An isoleucine stands out in the flexible, glycine-rich stretch near the N-terminus of snakin-1, a cysteine-rich plant antimicrobial peptide and our target. The binder is a nanobody, and both chains are numbered sequentially, without an antibody numbering scheme.

Target sequence: MAGSEIGGTTAFCSGKCQVRCSKASIKDGCLKYCNICCKECKCVPPGTYGNKDQCPCYRDKVVKGTKKPKCP

Starting nanobody: QVQLVESGGGLVQAGGSLRLSCAASGRTSGIYLTGWFRQAPGKERDIVAAIYLKSGETYYADSVKGRFTISRDNAKNTVYLQMNSLKPEDTAVYYCNAISYSPSSGGATSSWGQGTQVTVSS

The predicted pose of the binder on its target:
């Protein structure tokens, strides 16, 4: 049953993260964390920046031990 | 916590149309993403379409682009799937899936409906 919900399919997360990271200066790093966060939160905010209120789990993820946003 | 009820399935001839509904009840305020999956006998459950409830932005599987339209009515806590130009290959049980977030849970929670059968005859 793994990968059967929204955000659990590789196609959904990979596709949304390509768009999200299309303007990132460090694209490989952006794609890595975007996909990790999509797997955890089953969502990627629309567009290349902002809109994190549409994916509140994604919005709220921070780097462990910091208040720095984990998800691009 | 969240209950999803699908409706609108049935038997239809190829080329026909059906409109599915997914009504959400319970703790619906945390839902941020809702979509449709389908599962044909002997196959895996595959994503069909999804919609961001706040913005209305959509996602479609390639196999349904141009034929299916997902939409929402936030006042009714309901998401719809308009299925046009139906093919026998669209025959499946269609399931509604909603993704919710609660700060106390710390993560995303997935809820599923019971499914509604769509059968497309040639």
């Amino acid at each position: 049953m793994a990968g059967s919900e929204i955000g659990g399919t590789t196609a959904f997360c990979s596709g949304k993260c390509q768009v999200r990271c299309s303007k990132a200066s460090i694209k490989d790093g952006c794609l890595k964390y975007c996909n990790i966060c999509c797997k955890e939160c089953k969502c990627v905010p629309p567009g290349t920046y902002g809109n994190k209120d549409q994916c509140p789990c994604y919005r709220d993820k921070v780097v462990k031990g910091t208040k720095k946003p984990k998800c691009p | 916590q969240v209950q999803l009820v699908e409706s609108g399935g049935g038997l239809v001839q190829a080329g026909g149309s059906l409109r599915l509904s997914c009504a959400a009840s319970g703790r619906t305020s945390g839902i941020y993403l809702t979509g449709w999956f389908r599962q044909a006998p002997g196959k895996e459950r595959d994503i069909v379409a999804a919609i961001y409830l706040k913005s209305g932005e959509t996602y479609y599987a390639d196999s349904v682009k141009g034929r299916f339209t997902i939409s929402r009515d936030n006042a009714k806590n309901t998401v719809y799937l308009q299925m046009n130009s139906l093919k026998p290959e669209d025959t499946a049980v269609y399931y509604c899936n909603a993704i919710s977030y609660s700060p106390s849970s710390g993560g995303a929670t997935s809820s599923w409906g019971q499914g509604t059968q769509v059968t497309v005859s040639s």

That isoleucine, I6, lies against the binder's CDRs and framework. The site extends over the target's loop from K42 to P46 and nearby helical residues, including C41, D53, Q54 and P56. All structures and binding effects here come from computation, not experiment. Each variant makes its changes in the template, the best nanobody so far.

## Variant 1

Q: What happens with L33R in CDR1 and S55T in CDR2?

A: The pair is expected to reduce affinity. The binder's L33 rests against target I6 and C43, whereas arginine leaves both and hydrogen-bonds to the backbone of target K42. Threonine keeps the serine's hydrogen bond to target Q54, but the salt bridge from binder K54 to target D53 disappears. Losing hydrophobic contact and an ion pair probably outweighs the new bond.

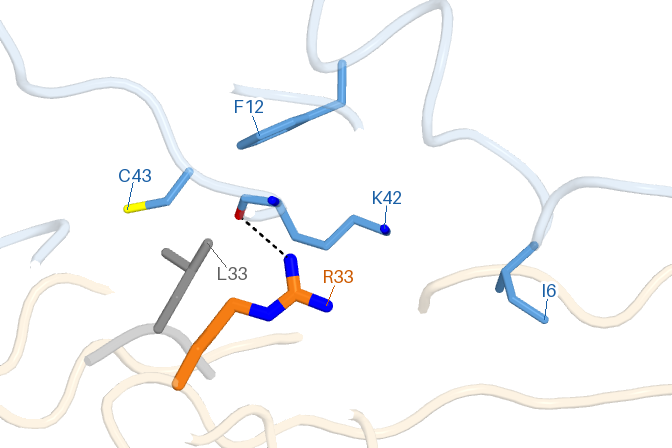
L33R near target I6, K42 and C43, with the old side chain gray, the new one orange and the target's residues blue. These views use one predicted model apiece and draw its polar contacts as dashes; the text counts only contacts that most of the models share.

## Variant 2

Q: How does the template respond to Y52M in CDR2 and Y101I in CDR3?

A: Predicted binding is sharply reduced, and the variant cannot be placed reliably on the target. In the template, Y52 touches target C43 and P46 and hydrogen-bonds to the V44 backbone. The binder's Y101 lies along target P56 and C57 and bonds to D60. Neither replacement has a ring or a hydroxyl, so either could be responsible.

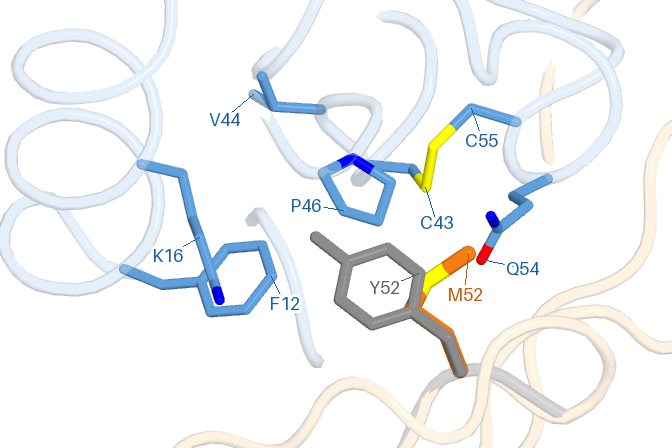
Y52M laid onto the template's pose, near target C43, V44 and P46.

## Variant 3

Q: What follows from Y32A in CDR1 and I99N in CDR3?

A: These changes are predicted to be very damaging, leaving no trustworthy complex. The binder's Y32 hydrogen-bonds to the backbone of target C41 and covers C43, C55 and P56, a span that alanine cannot reach. Asparagine brings a polar amide where binder I99 meets target E5, I6 and K42. Both changes remove nonpolar surface from the middle of the interface.

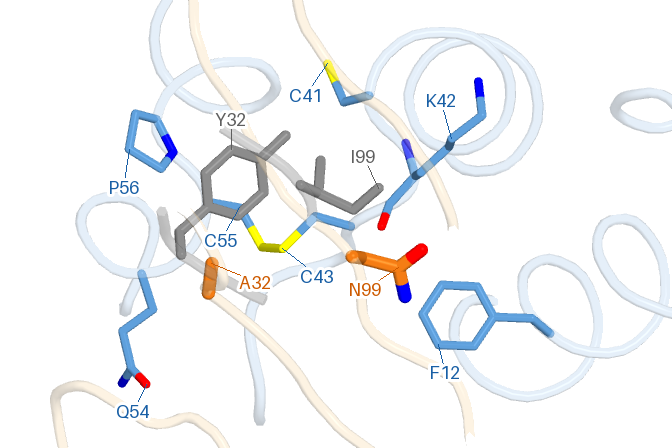
Y32A and I99N, with target C41, K42, C43 and P56.

## Variant 4

Q: What do Y32P and G35I, both in CDR1, do to the template?

A: Computed binding goes down steeply, and the binding arrangement becomes uncertain. Proline cannot supply the tyrosine's bond to target C41, and it restricts the loop's backbone. The binder's G35 only grazes target I6, but that need not mean there is room for a branched side chain. Lost contact and crowding are both plausible causes.

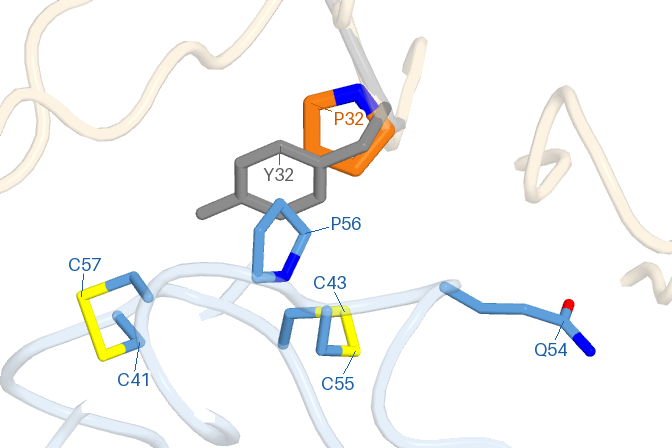
Y32P laid onto the template's pose, near target C41, C43 and P56.

## Variant 5

Q: What if I99N is paired with S55D in CDR2?

A: This combination is expected to hurt. Aspartate still hydrogen-bonds to target Q54, but asparagine keeps only target K42 and loses E5 and I6. Binder A108 also leaves target C41, while framework I47 picks up target G8 and F12. A complex still forms in the model with I99N, which suggests that Y32A contributed to the larger loss in variant 3.

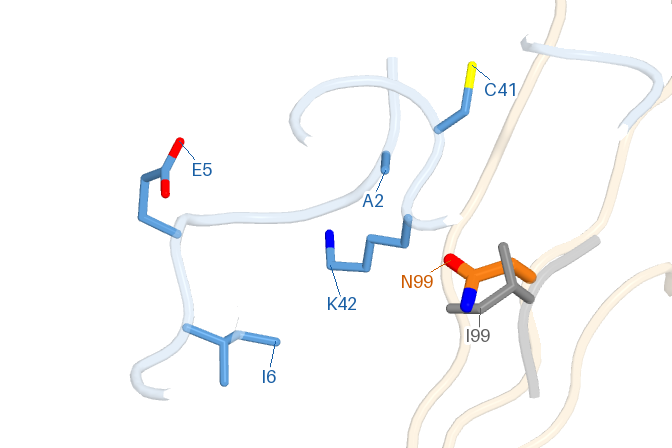
I99N beside target E5, I6 and K42.

## Variant 6

Q: How do Y59M in CDR2 and S110T in CDR3 fare?

A: They are predicted to be tolerated, with no clear gain, so the template stays. Methionine lies against target F12 and K16 just as tyrosine does, and threonine keeps the serine's contact with target E5. An aromatic ring therefore seems unnecessary at binder position 59, and position 110 apparently has room for a methyl group.

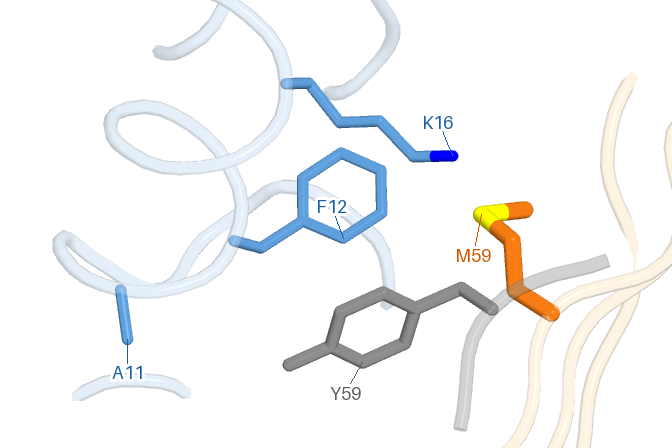
Y59M next to target F12 and K16.

## Variant 7

Q: What comes of K54N in CDR2 together with Y101I?

A: The pair is expected to reduce affinity greatly, and no dependable complex emerges. Neutral asparagine cannot replace the salt bridge between binder K54 and target D53, and isoleucine cannot hydrogen-bond to target D60. Both variants with Y101I fare badly, but each also alters a CDR2 contact, so its own share is unknown.

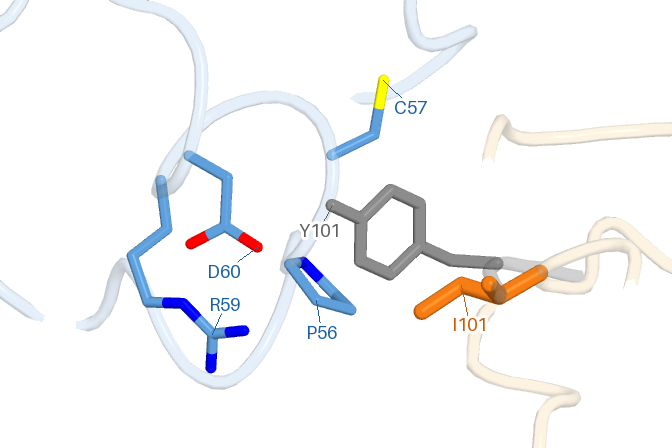
Y101I laid onto the template's pose, near target P56, C57 and D60.

## Variant 8

Q: What is the effect of Y59N in CDR2 with Y101G in CDR3?

A: Predicted binding is improved, and both changes enter the template. Asparagine trades the tyrosine's contact with target F12 and K16 for a hydrogen bond to K16. Glycine gives up the contacts with target P56, C57 and D60, but the backbone of binder G106 now bonds to target K61. Binder Y32 exchanges target C55 for C57, and binder Y52 gains target Q54.

The tyrosine at position 101 is thus dispensable in this combination. Glycine may let CDR3 settle closer to the target, although the gain belongs to the pair.

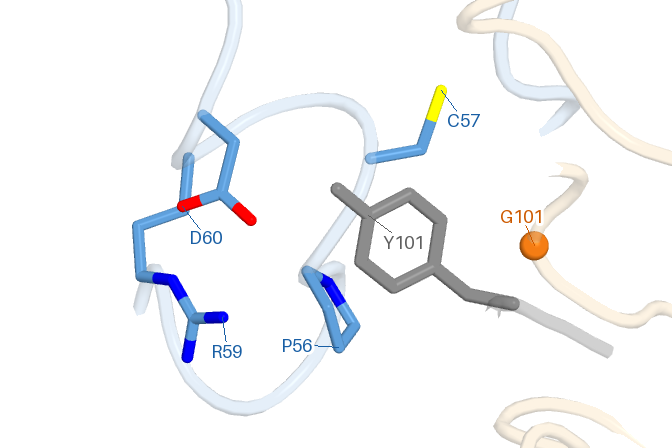
Y101G with target P56, C57 and D60.

## Variant 9

Q: How does the new template take I99P and T109Y, both in CDR3?

A: Computed binding falls a long way, with no convincing placement on the target. Proline shortens the side chain that meets target E5, I6 and K42 and removes a backbone NH, which may distort the loop. The binder's T109 has no lasting target contact, so any effect of tyrosine there could be indirect.

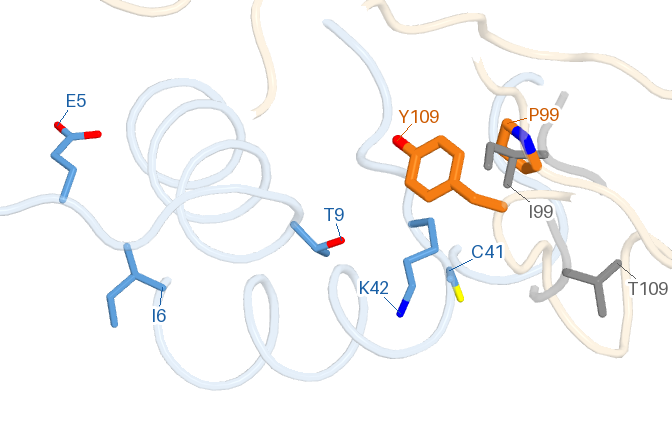
I99P and T109Y, with target E5, I6 and K42.

## Variant 10

Q: What about S55L and E57S, both in CDR2?

A: Together they are predicted to be damaging. Leucine keeps a backbone hydrogen bond to target Q54 and touches that residue, but loses the bond made by the serine side chain. Shortening binder E57 leaves only a glancing contact with target P46. Farther away, binder F37 and I99 lose target S4 and E5, respectively. The added hydrophobic bulk apparently does not repay these losses.

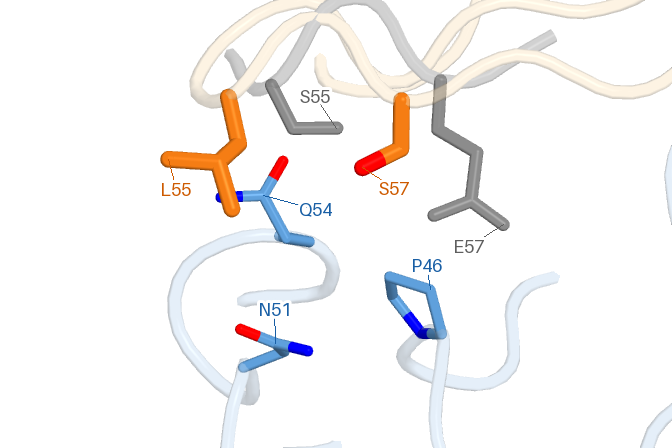
S55L and E57S beside target P46 and Q54.

## Variant 11

Q: Where do Y32F in CDR1 and A108D in CDR3 lead?

A: They are expected to hurt badly, and the model finds no credible complex. Phenylalanine keeps the ring but lacks the hydroxyl for bonding to the backbone of target C41. The binder's A108 sits against target C41 and K42, with a backbone-to-backbone hydrogen bond to E40. Aspartate may crowd this close approach or be repelled by that glutamate.

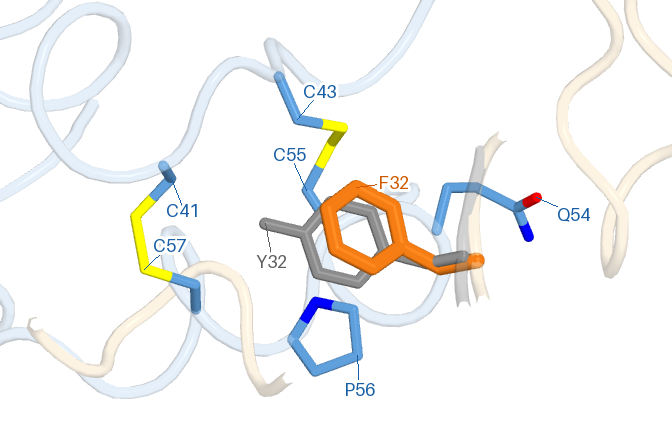
Y32F laid onto the template's pose, near target C41, C43, P56 and C57.

## Variant 12

Q: What results from Y52Q in CDR2 and A108E in CDR3?

A: Predicted binding is greatly reduced, again without a reliable arrangement. Glutamine can form hydrogen bonds, but lacks the broad ring that binder Y52 lays against target C43, P46 and Q54. Glutamate puts another acid near target E40. Both acids tried at binder position 108 accompany large losses, though each comes with a tyrosine replacement.

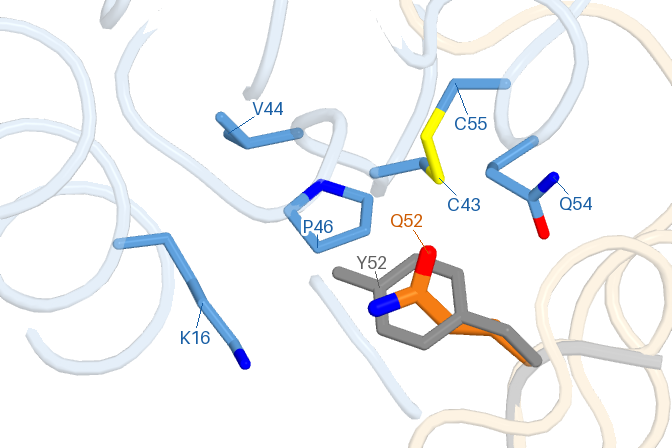
Y52Q laid onto the template's pose, near target C43, V44, P46 and Q54.

## Variant 13

Q: How do A50I and K54T in CDR2 affect the template?

A: The pair is predicted to be highly damaging, and its position on the target is unresolved. The binder's A50 only brushes target I6, and isoleucine may be too large for the space between them. Threonine, like asparagine earlier, removes the positive charge that pairs with target D53.

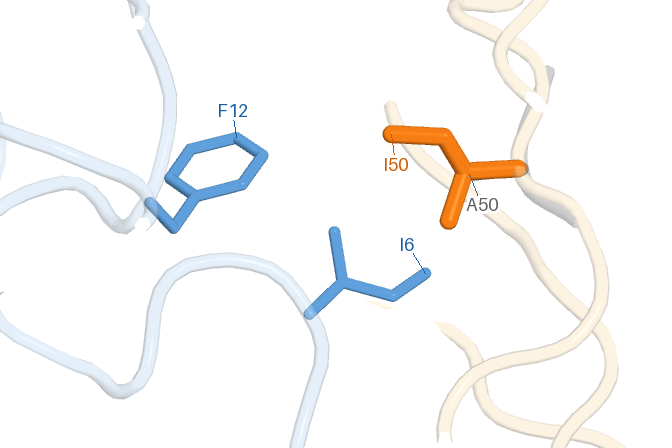
A50I laid onto the template's pose, near target I6 and F12.

## Variant 14

Q: What if L33G in CDR1 accompanies N59Y, which restores the starting tyrosine?

A: Computed binding goes down heavily, with no well-defined complex. Glycine removes the side chain that touches target I6 and C43, and tyrosine replaces the amide bonded to target K16. Since the starting design accommodates that tyrosine, the missing leucine is a natural suspect, but the two effects are not separated.

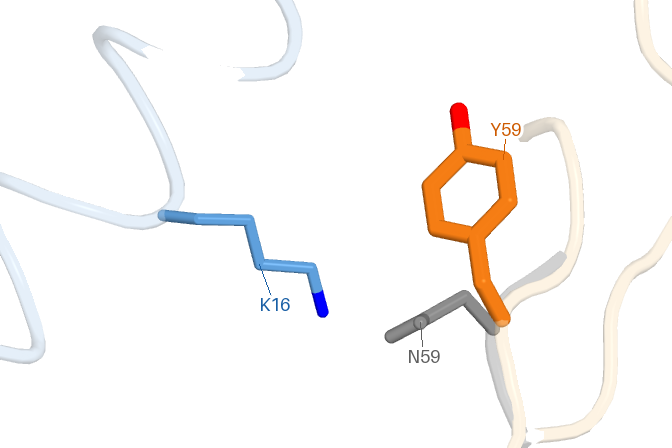
N59Y laid onto the template's pose, beside target K16.

## Variant 15

Q: What do N97V and S110R bring to CDR3?

A: They are expected to reduce affinity. Valine loses the asparagine's hydrogen bond to the backbone of target I6 and makes no persistent target contact. Arginine gains a salt bridge and a hydrogen bond with target E5, but also approaches the positive charge of target K42. Binder L33, F37 and I99 lose target I6, S4 and E5, respectively. The new ion pair seems unable to offset a looser hold on the target's N-terminal stretch.

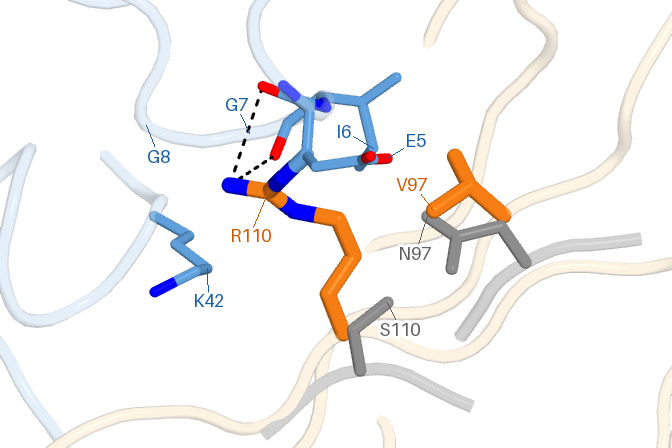
S110R and N97V, with target E5, I6 and K42.

## Variant 16

Q: What happens when Y52F joins S55D in CDR2?

A: Predicted binding is much reduced, and no arrangement can be trusted. Phenylalanine lacks the hydroxyl for bonding to the backbone of target V44, while aspartate adds negative charge beside target Q54. S55D still permits a modelled complex in variant 5, which points toward the missing hydroxyl, although that variant has a different template.

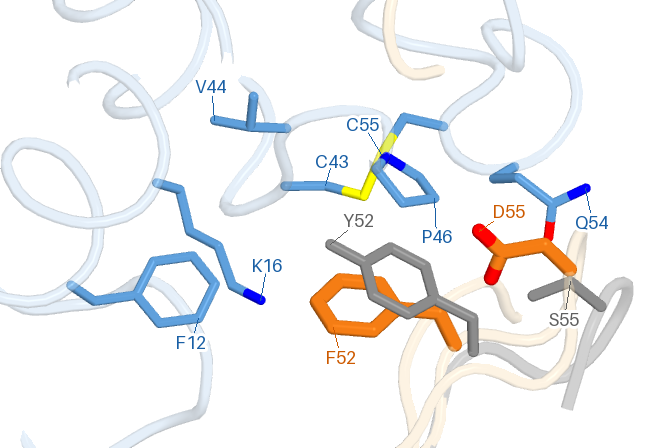
Y52F and S55D laid onto the template's pose, near target V44, P46 and Q54.

## Variant 17

Q: How do T34G in CDR1 and A50S in CDR2 fare?

A: The pair is expected to enhance affinity, and both changes are carried into the template. Glycine, like the threonine before it, only skims target I6, while serine makes fuller contact with I6 than alanine does. Small residues may let this isoleucine nestle more snugly, but so modest a difference in contacts does not fully explain the gain.

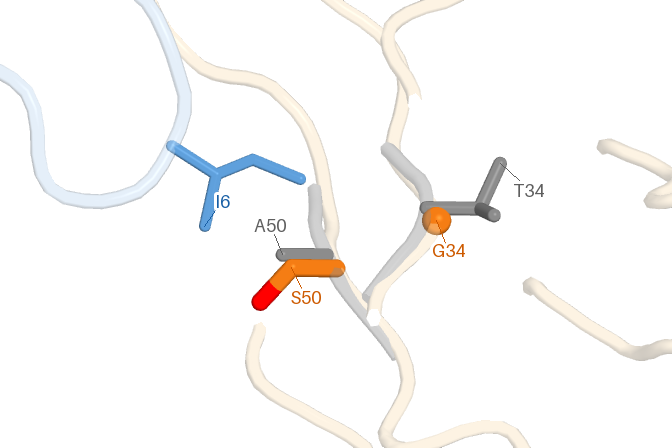
A50S and T34G around target I6.

## Variant 18

Q: How does this template respond to N59Y with I99P?

A: The changes are expected to hurt severely, leaving the complex undetermined. Tyrosine removes the amide that bonds to target K16, and proline replaces the isoleucine lying against target I6 and K42. I99P accompanies a large loss with two different partners, which suggests, without proving, that proline suits this part of CDR3 poorly.

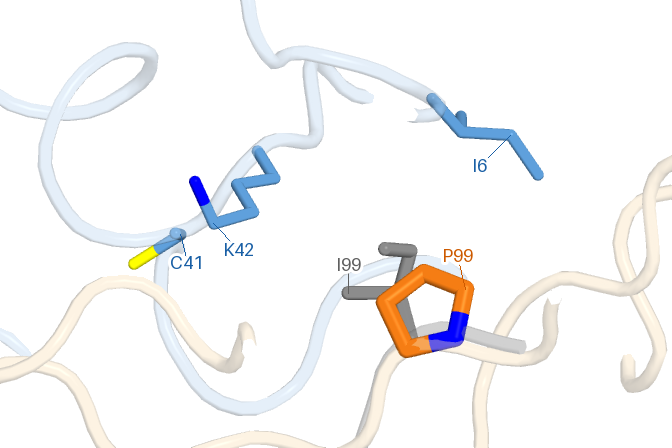
I99P laid onto the template's pose, near target I6, C41 and K42.

## Variant 19

Q: What follows when N59Y is combined with T109Y?

A: Computed binding goes down sharply, and the nanobody shifts on the target. Binder Y59 regains contact with target F12 and K16 but lacks the asparagine's hydrogen bond, while binder Y109 finds no lasting partner. Binder L33 loses target I6 and C43, and binder F37 loses target S4. The added bulk may pull the nanobody away from these central contacts.

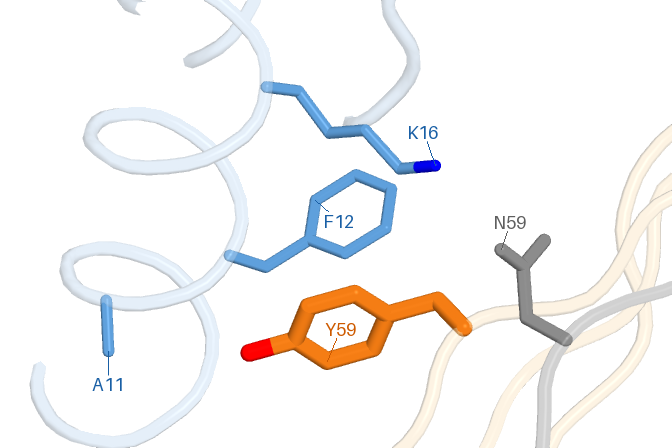
N59Y beside target A11, F12 and K16.

## What snakin-1 wants from a binder

The best design is variant 17, which carries T34G, A50S, Y59N and Y101G. Its predicted binding is greatly improved over the start, and its interface is modelled with confidence.

Final nanobody: QVQLVESGGGLVQAGGSLRLSCAASGRTSGIYLGGWFRQAPGKERDIVASIYLKSGETNYADSVKGRFTISRDNAKNTVYLQMNSLKPEDTAVYYCNAISGSPSSGGATSSWGQGTQVTVSS

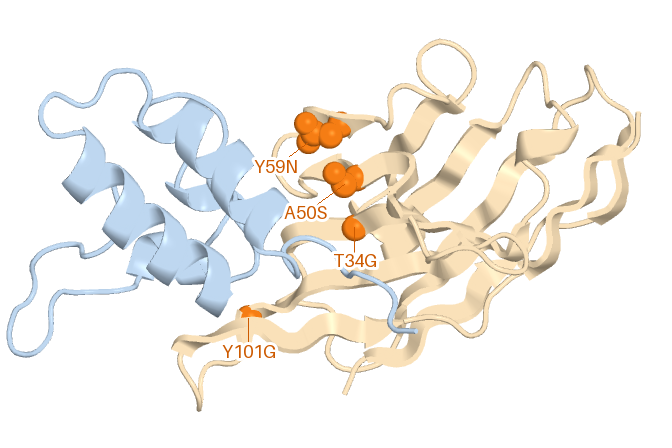
The final complex, with the target pale blue, the binder pale orange and the side chains that differ from the start as orange spheres.

Because the changes come in pairs, preferences at single positions remain inferences. Around target I6, the predictions favor hydrophobic L33, F37 and I99 in the binder, small residues at 34 and 50, and N97 to bond with the target backbone. Binder W112 covers target S4 and E5, and serine or threonine suits position 110.

Along the target's C41 to P46 stretch, they favor tyrosines at binder positions 32 and 52, each offering a ring for packing and a hydroxyl for a backbone bond. Binder A108 fits close to target E40 and C41. Toward the edges, the binder's K54 pairs with target D53, S55 bonds to target Q54, E57 meets target P46 and N59 bonds to target K16. Glycine at 101 accompanies a CDR3 backbone bond to target K61.

The predictions argue against replacing the two central tyrosines, losing the charge at binder position 54, or putting acids at 108 or proline at 99. They also disfavor bulk at 35, 50 and 109, and new polar contacts that come at the cost of the hold on target I6.